Side-chain replacements in a minibinder for a Saccharomycetales protein

The starting design is a 76-residue minibinder of three helices and two strands, seated against a largely helical site on a ribosomal protein/NADH dehydrogenase domain-containing protein from Saccharomycetales. All structures and binding effects here come from computation rather than experiment.

Target sequence: MIKDLAQALPRHNKLLRQITRLNIIAGTPETAFKFGPELKKLEVVIYSKNILAHGAGLKKFWKLNLPTLKFHNDDVDFVVTRVRPTKREDFDKIPLEVRLHQENGKMQKVDCTNKDNESILREVVEMMNAKLVAEKDIPTLYRYEHQKPVAEAEAEAL

Starting binder: HETAVEKFEKRFLRVFNAGEKKPIRALRREFKRMVKKNPGLKYEFEVNDEDGEEGTLVLSAEEMDDLFRYALALPQ

A model of the two together, with the target as the first chain:
Amino acid sequence: MIKDLAQALPRHNKLLRQITRLNIIAGTPETAFKFGPELKKLEVVIYSKNILAHGAGLKKFWKLNLPTLKFHNDDVDFVVTRVRPTKREDFDKIPLEVRLHQENGKMQKVDCTNKDNESILREVVEMMNAKLVAEKDIPTLYRYEHQKPVAEAEAEAL
Amino acid sequence: HETAVEKFEKRFLRVFNAGEKKPIRALRREFKRMVKKNPGLKYEFEVNDEDGEEGTLVLSAEEMDDLFRYALALPQ
């Protein structure tokens, strides 16, 4: 097909870009997990401003891992609780943790201080006995994206 | 004469592209009711591919709900 140069017509190119992002957010076999029905809420407790390196892994978990978890756990409430200390010396006293709130009112915690996001994810998965999402259940909507080696590109970037 | 699905498709694009989670949740609830009544419907969107050729993206109800889940999974 020759490219259509009659360019006044509206097109939904933003939708295609969002589909590309969806395939990324849907994750990989290493990042896509499903929690059991006992988990009601996952809460990230983190400081609200420029912070020392000991919280960097938790911030990365929040920005990179939580969207994939929310995508596969739509019925779970994901909350970020930001804590603002009144004094700079109190920054070390702020808990940096993931809180796992269950239907029965039980709450479990993962200490995230000085942990990378991959370790935080592993501990959360182990604590809640979360299950892998099978690769066939990780959606890929745009057929062009099926031919792209997304997992290989991510592995190369590491 | 515009069908109910065609009206929904236009409304979906407006709400989805605006990116506000409360309207997206509300539309998703309406979508789920519509799917329950007519589970075999397809949802069509006109797009240009990377080469600029015109095409129609045809999505199942499951694929539409994947888009809803994606939009609601994004950080604020």
């Amino acid at each position: 097909m020759i490219k259509d140069l009659a360019q006044a017509l509206p097109r939904h190119n933003k939708l295609l870009r969002q589909i590309t992002r969806l395939n990324i957010i849907a994750g990989t076999p290493e990042t896509a997990f499903k929690f059991g029905p006992e988990l009601k809420k996952l809460e990230v407790v983190i400081y609200s401003k420029n912070i020392l390196a000991h919280g960097a892994g938790l911030k990365k978990f929040w920005k990179l891992n939580l969207p994939t978890l929310k995508f596969h756990n739509d019925d779970v409430d994901f909350v970020v609780t930001r804590v603002r200390p009144t004094k700079r010396e109190d920054f070390d006293k702020i808990p940096l943790e993931v809180r796992l709130h269950q239907e029965n009112g039980k709450m479990q915690k993962v200490d995230c201080t000085n942990k990378d996001n991959e370790s935080i994810l592993r501990e959360v998965v182990e604590m809640m006995n979360a299950k892998l999402v099978a690769e066939k259940d990780i959606p890929t909507l745009y057929r062009y994206e099926h031919q792209k080696p997304v997992a290989e590109a991510e592995a190369e970037a590491l | 004469h515009e069908t109910a699905v065609e009206k929904f498709e236009k409304r979906f694009l407006r709400v989805f592209n605006a990116g506000e989670k409360k309207p997206i949740r509300a539309l998703r609830r309406e979508f789920k009711r519509m799917v329950k009544k007519n589970p075999g419907l397809k949802y069509e969107f006109e797009v240009n591919d990377e080469d600029g050729e015109e095409g129609t993206l045809v999505l199942s109800a499951e694929e539409m709900d994947d888009l809803f889940r994606y939009a609601l999974a994004l950080p604020q």

Binder F16, F45, L57 and L67 surround target L15. On helix 3, binder Y70 lies against target Q18, R21, L22, I25 and F71. Salt bridges join binder R28 to target D74, and binder E46 and E54 to target R11. Each variant is made from the parent, the best design so far, and replacements always refer to the binder.

What does Y70F do on helix 3? It is predicted to be neutral, and the parent stays. Phenylalanine loses the hydrogen bond to target Q18 but packs against the same residues, suggesting that the ring matters more than its hydroxyl.

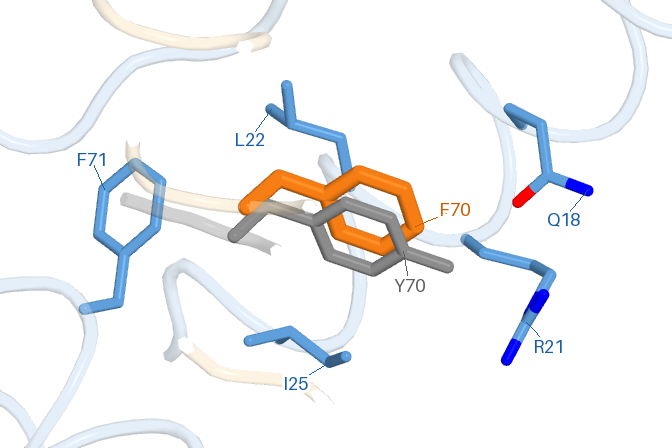
Y70F, with the old side chain in gray, the new in orange, and target Q18, R21, L22, I25 and F71 in blue. These views use one predicted model apiece and draw its polar contacts as dashes; only those that persist from model to model count as bonds in the text.

How do L13I on helix 1, E46D on strand 1 and G52P on strand 2 fare? The variant scores far below the parent, with no reliable binding pose. In the parent, L13 touches target H12 and E46 pairs with target R11. A shorter aspartate might miss that partner, but this variant cannot separate the three effects.

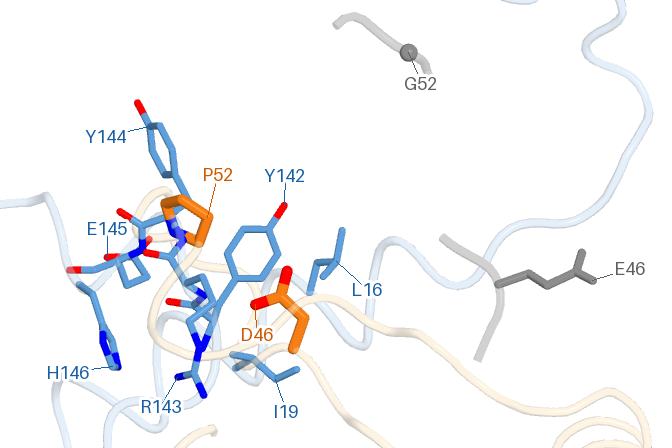
E46D and G52P laid onto the parent's pose, with target L16, I19 and Y142 to H146.

And G52P alone? It too is predicted to be strongly deleterious, leaving the pose uncertain, and could by itself account for the previous result. Binder G52 has no steady target contact, so proline may instead distort the strand by restricting its backbone and removing an amide hydrogen.

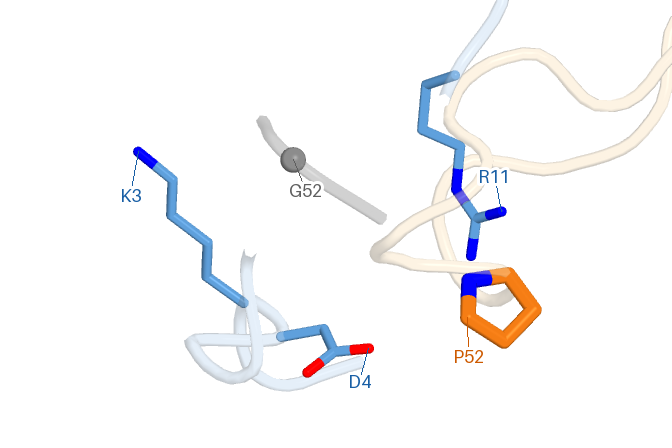
G52P laid onto the parent's pose, with target K3, D4 and R11.

What comes of L74Y, in the loop after helix 3? It scores level with the parent and is not kept. Leucine touches only target I25, while tyrosine also reaches target P67 and K70 and hydrogen-bonds to the P67 backbone. The binder shifts, however, and losses that include its R28 salt bridge may cancel those gains.

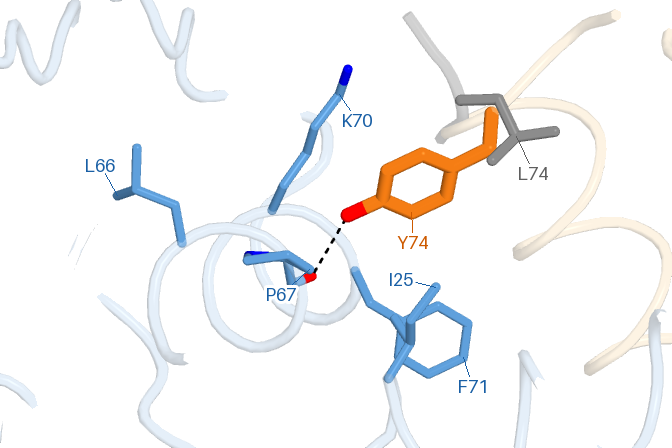
L74Y with target I25, P67, K70 and F71, the parent laid onto the new pose.

What happens with F16S on helix 1, E53L on strand 2 and L72I on helix 3? The variant greatly underperforms in silico and cannot be placed with confidence. Of the original residues, only F16 has substantial contacts, with target L15 and Q18. A small, polar serine would plausibly give up that packing, though its effect is not isolated.

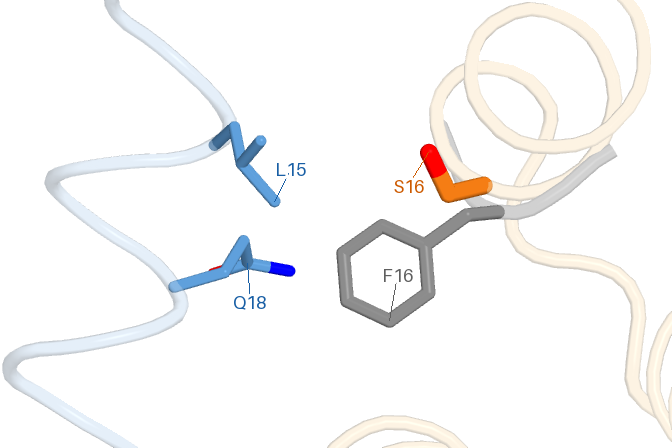
F16S laid onto the parent's pose, with target L15 and Q18.

What about F16M? It is predicted to be beneficial and gives the new parent. The ring's packing against target L15 and Q18 gives way to a hydrogen bond from the methionine backbone to Q18. Binder L67 gains contact with that glutamine, while binder Y70 loses its hydrogen bond to it. A flexible hydrophobic side chain may let helix 1 settle more comfortably.

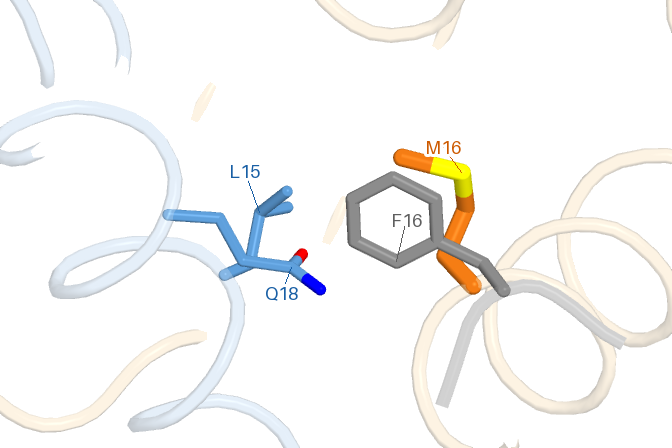
F16M beside target L15 and Q18.

How does the design respond to N17T on helix 1, L57F on strand 2 and D66A on helix 3? It scores far below the parent, and no dependable pose emerges. The parent's N17 touches target K14, its L57 target L15 and I19, and its D66 target P139. Crowding by the larger phenylalanine is one possible cause.

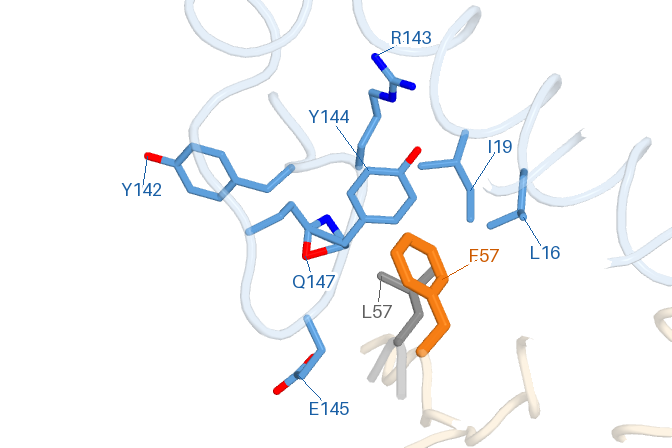
L57F with target L16, I19, Y142 and Y144.

What follows from R28A on helix 2, with R69D and Y70E on helix 3? The set is predicted to be strongly deleterious, with no convincing pose. Both parent arginines contact target D74, so the variant removes a salt bridge and puts an acid near an acid. It also swaps the well-packed Y70 ring for a charge. Any of these could contribute.

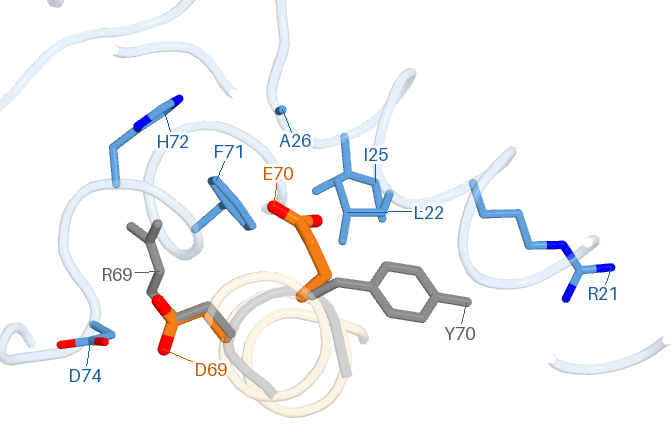
Y70E and R69D laid onto the parent's pose, with target L22, I25, F71 and D74.

What is the effect of G55Y on strand 2? It underperforms the parent in silico. Glycine only grazes target E145, H146 and Q147, whereas tyrosine packs against Q147 and the pose moves. The new contact may not repay the cost of accommodating a ring.

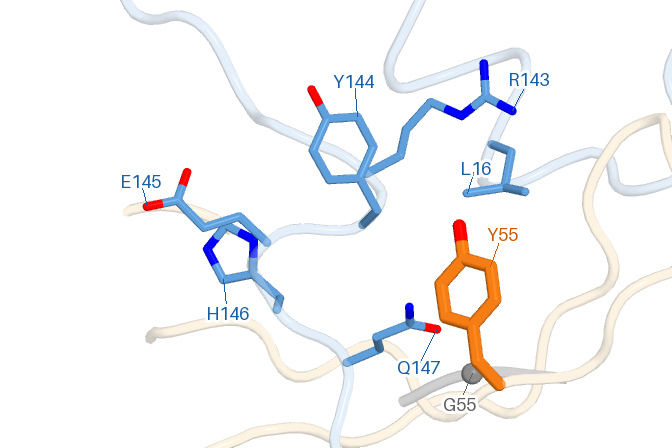
G55Y with target L16 and R143 to Q147.

Where do L13H, N17D and D66I, on helices 1 and 3, leave the design? It scores far below the parent, its pose unresolved. In the parent, L13 brushes target H12 and L15, while N17 and D66 touch target K14 and P139 respectively. These modest contacts do not explain so large a loss.

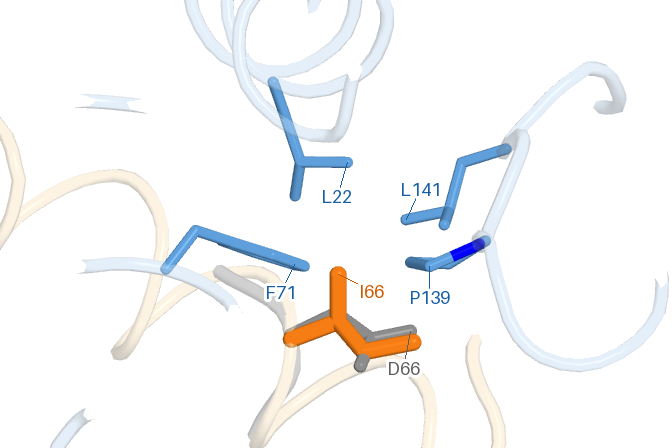
D66I laid onto the parent's pose, with target L22, F71, P139 and L141.

How do R28M on helix 2, V47F on strand 1 and L74F in the terminal loop compare? Together they are predicted to be deleterious. Uncharged methionine loses the salt bridge to target D74. Binder V47 touches target H12, L16 and Y144, but F47 keeps only L16 as the pose shifts. Binder F74 adds target P67, K70 and F71, apparently without making up the difference.

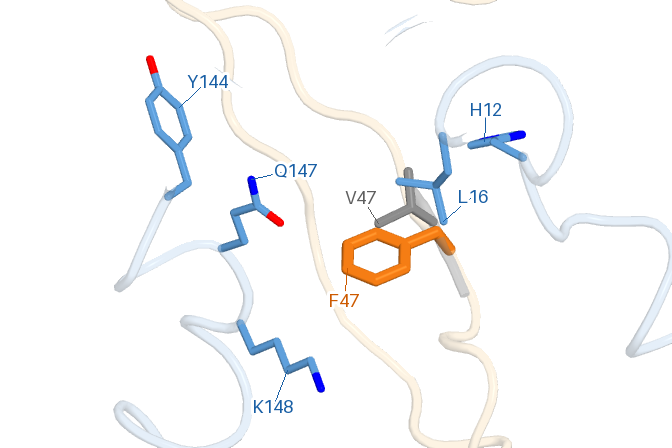
V47F with target H12, L16 and Y144.

What do L13E on helix 1, L59N on strand 2 and D66N on helix 3 bring? The variant underperforms by a wide margin in silico and lacks a trustworthy pose. The parent's D66 touches target P139, and the two leucines hardly reach the target. Making them polar may disturb the binder's own hydrophobic packing.

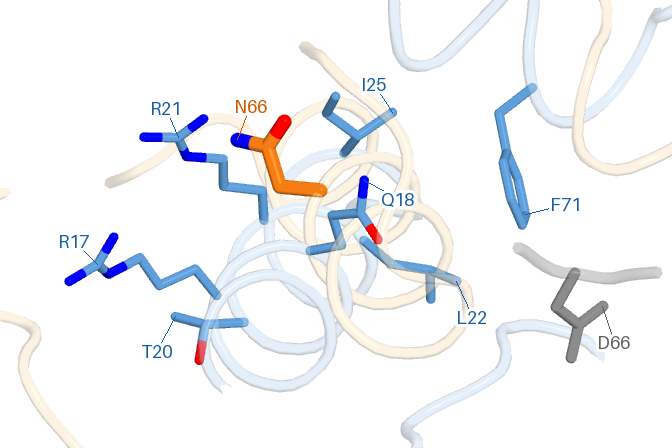
D66N laid onto the parent's pose, with target Q18, R21, L22 and F71.

What if N17D and D66A are combined with I24V on helix 2? This variant scores above the parent and replaces it. Binder D17 still touches target K14, whose positive charge should suit an aspartate. Binder A66 leaves target P139 and skims target L22, F71 and L141, nonpolar surroundings that may favor alanine over an acid. Position 24 stays off the interface, and binder M16 gains packing against target Q18. No replacement earns sole credit, but N17D and D66A each appeared in a poorly scoring variant, so accompanying changes evidently matter.

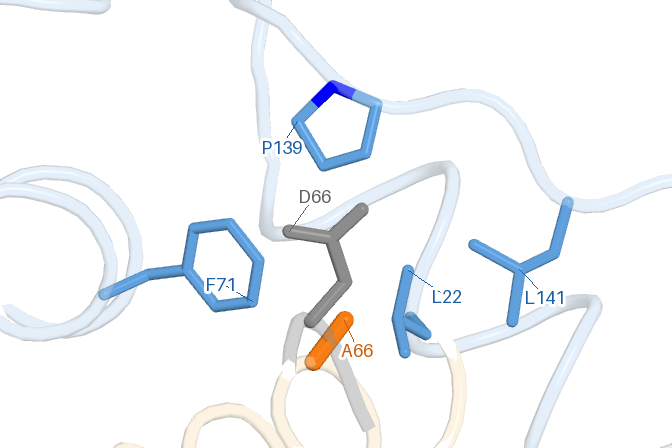
D66A with target L22, F71, P139 and L141.

What does the reversal M16F do in this parent? It is predicted to be deleterious, so methionine stays. Binder M16 packs against target Q18 and hydrogen-bonds to it through the backbone, whereas phenylalanine scarcely reaches it. The pose shifts and binder D17 loses target K14. Methionine is thus preferred in both backgrounds.

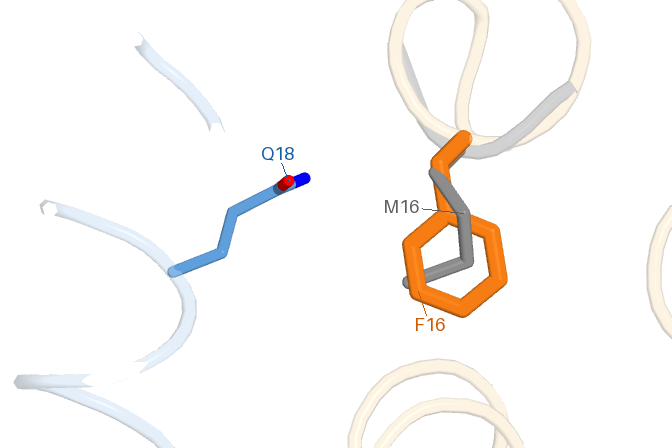
M16F with target Q18, the parent laid onto the new pose.

How do E44M and N48G on strand 1 fare with E50R in the following loop? They score far below the parent, with no clear placement on the target. Of the old residues, only N48 even grazes it, at target N13 and L16, so contacts offer little explanation. Glycine might loosen the strand.

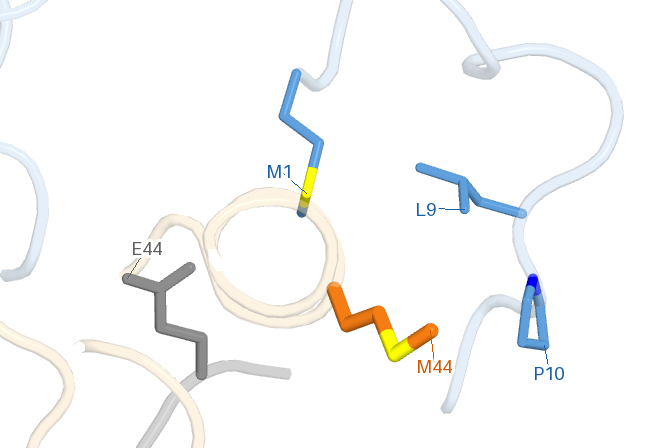
E44M laid onto the parent's pose, with target M1, L9 and P10.

What results from E2M near the N terminus, K21H on helix 2 and F45L on strand 1? The variant outperforms the parent in silico, and all three are carried forward. Positions 2 and 21 have no steady target contact before or after, and leucine keeps phenylalanine's contact with target L15. As the pose shifts, binder D17 hydrogen-bonds to the backbone of target K14, and binder N48 to the backbones of target R11 and N13. The smaller leucine may let the strand approach, though it is not tested alone.

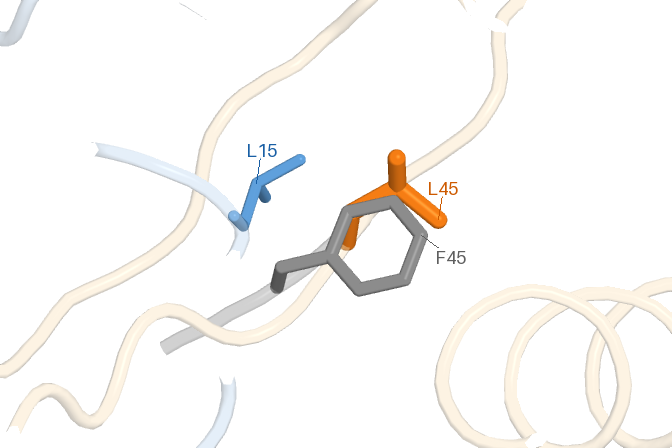
F45L beside target L15.

What about N48Q and E53R on the strands, with L67F on helix 3? The combination is predicted to be neutral and is not adopted. Binder F67 trades target Q18 for L15 and I19 in a shifted pose, and packing around L15 grows. Binder Q48 hydrogen-bonds to target N13 but no longer to R11 or H12, position 53 leaves target L16, and binder E50 loses a salt bridge to target R17. Gains and losses seem to balance.

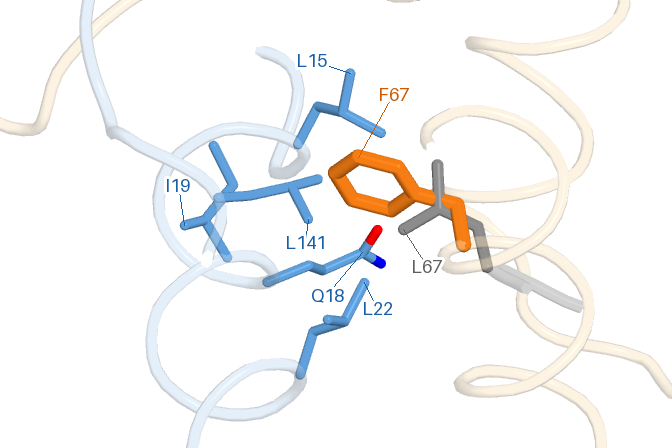
L67F with target L15, Q18, I19, L22 and L141.

How does E50Q, in the loop between the strands, compare? It scores about the same as the parent, which is retained. Glutamine keeps the contact with target H12 but loses the salt bridge to target R17, suggesting that this charge pair adds little.

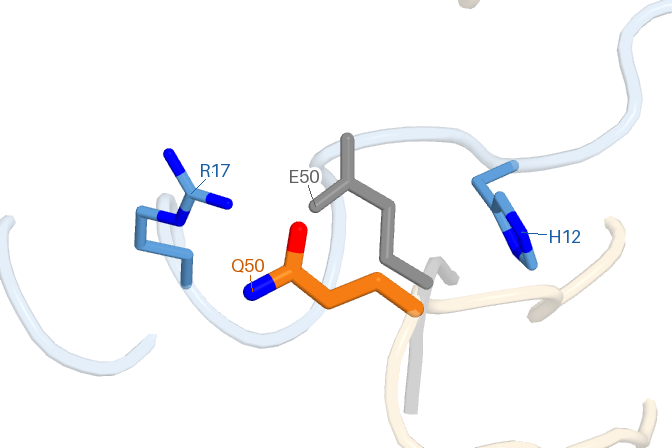
E50Q with target H12 and R17.

What happens when E50K in that loop joins E53Y on strand 2 and L72K on helix 3? The variant scores below the parent. Binder K50 puts a positive charge beside target R17, and repulsion may cost more than simply losing the salt bridge. Binder Y53 keeps target L16 and adds Q147. Binder K72 hydrogen-bonds through its backbone to target K70, which leucine only brushed, and pairs with target D74. Meanwhile, binder L57 and Y70 lose target Y144 and F71 respectively, which may also contribute.

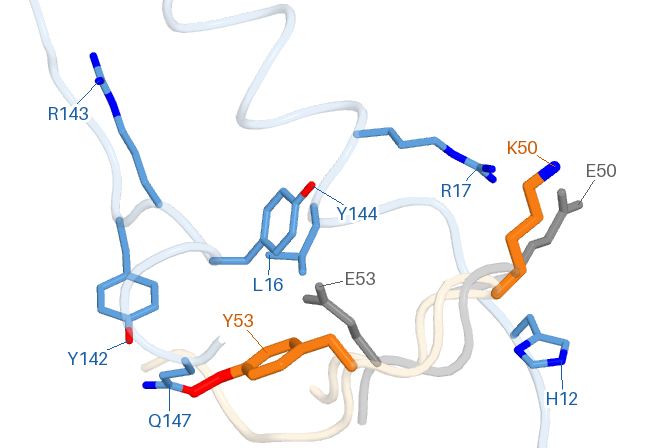
E53Y and E50K with target H12, L16, R17 and Q147.

The best design overall carries E2M, F16M, N17D, K21H, I24V, F45L and D66A. It scores far above the starting design, and its interface is predicted with confidence.

Final binder: HMTAVEKFEKRFLRVMDAGEHKPVRALRREFKRMVKKNPGLKYELEVNDEDGEEGTLVLSAEEMDALFRYALALPQ

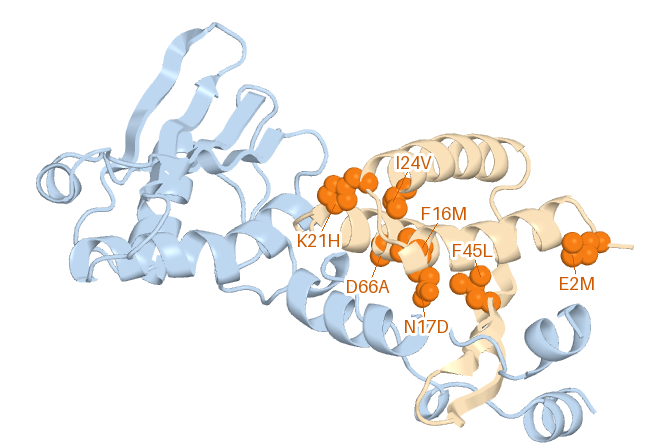
The final complex, with the target in pale blue, the binder in pale orange and side chains that differ from the start as orange spheres.

The predictions favor a binder that covers target L15 and L16 with medium-sized hydrophobic side chains, here L13, L45, V47 and L57. They prefer methionine to phenylalanine at binder position 16, beside target Q18. On helix 3, binder L67, an aromatic ring at 70 and small A66 and A73 cover the nonpolar surface around target L22, I25, F71, P139 and L141. Polar contacts complete the modelled interface: binder D17 with target K14, binder N48 with target R11 to N13, and binder R28 with target D74. Binder position 50 accepts glutamate or glutamine.

The clearest things to avoid in the binder are proline at 52 and tyrosine at 55. Less certainly, because these changes came in groups, the predictions disfavor acids at 69 and 70, polar residues at 13 and 16, positive charge at 50, aromatic rings at 47 and 57, and the loss of R28.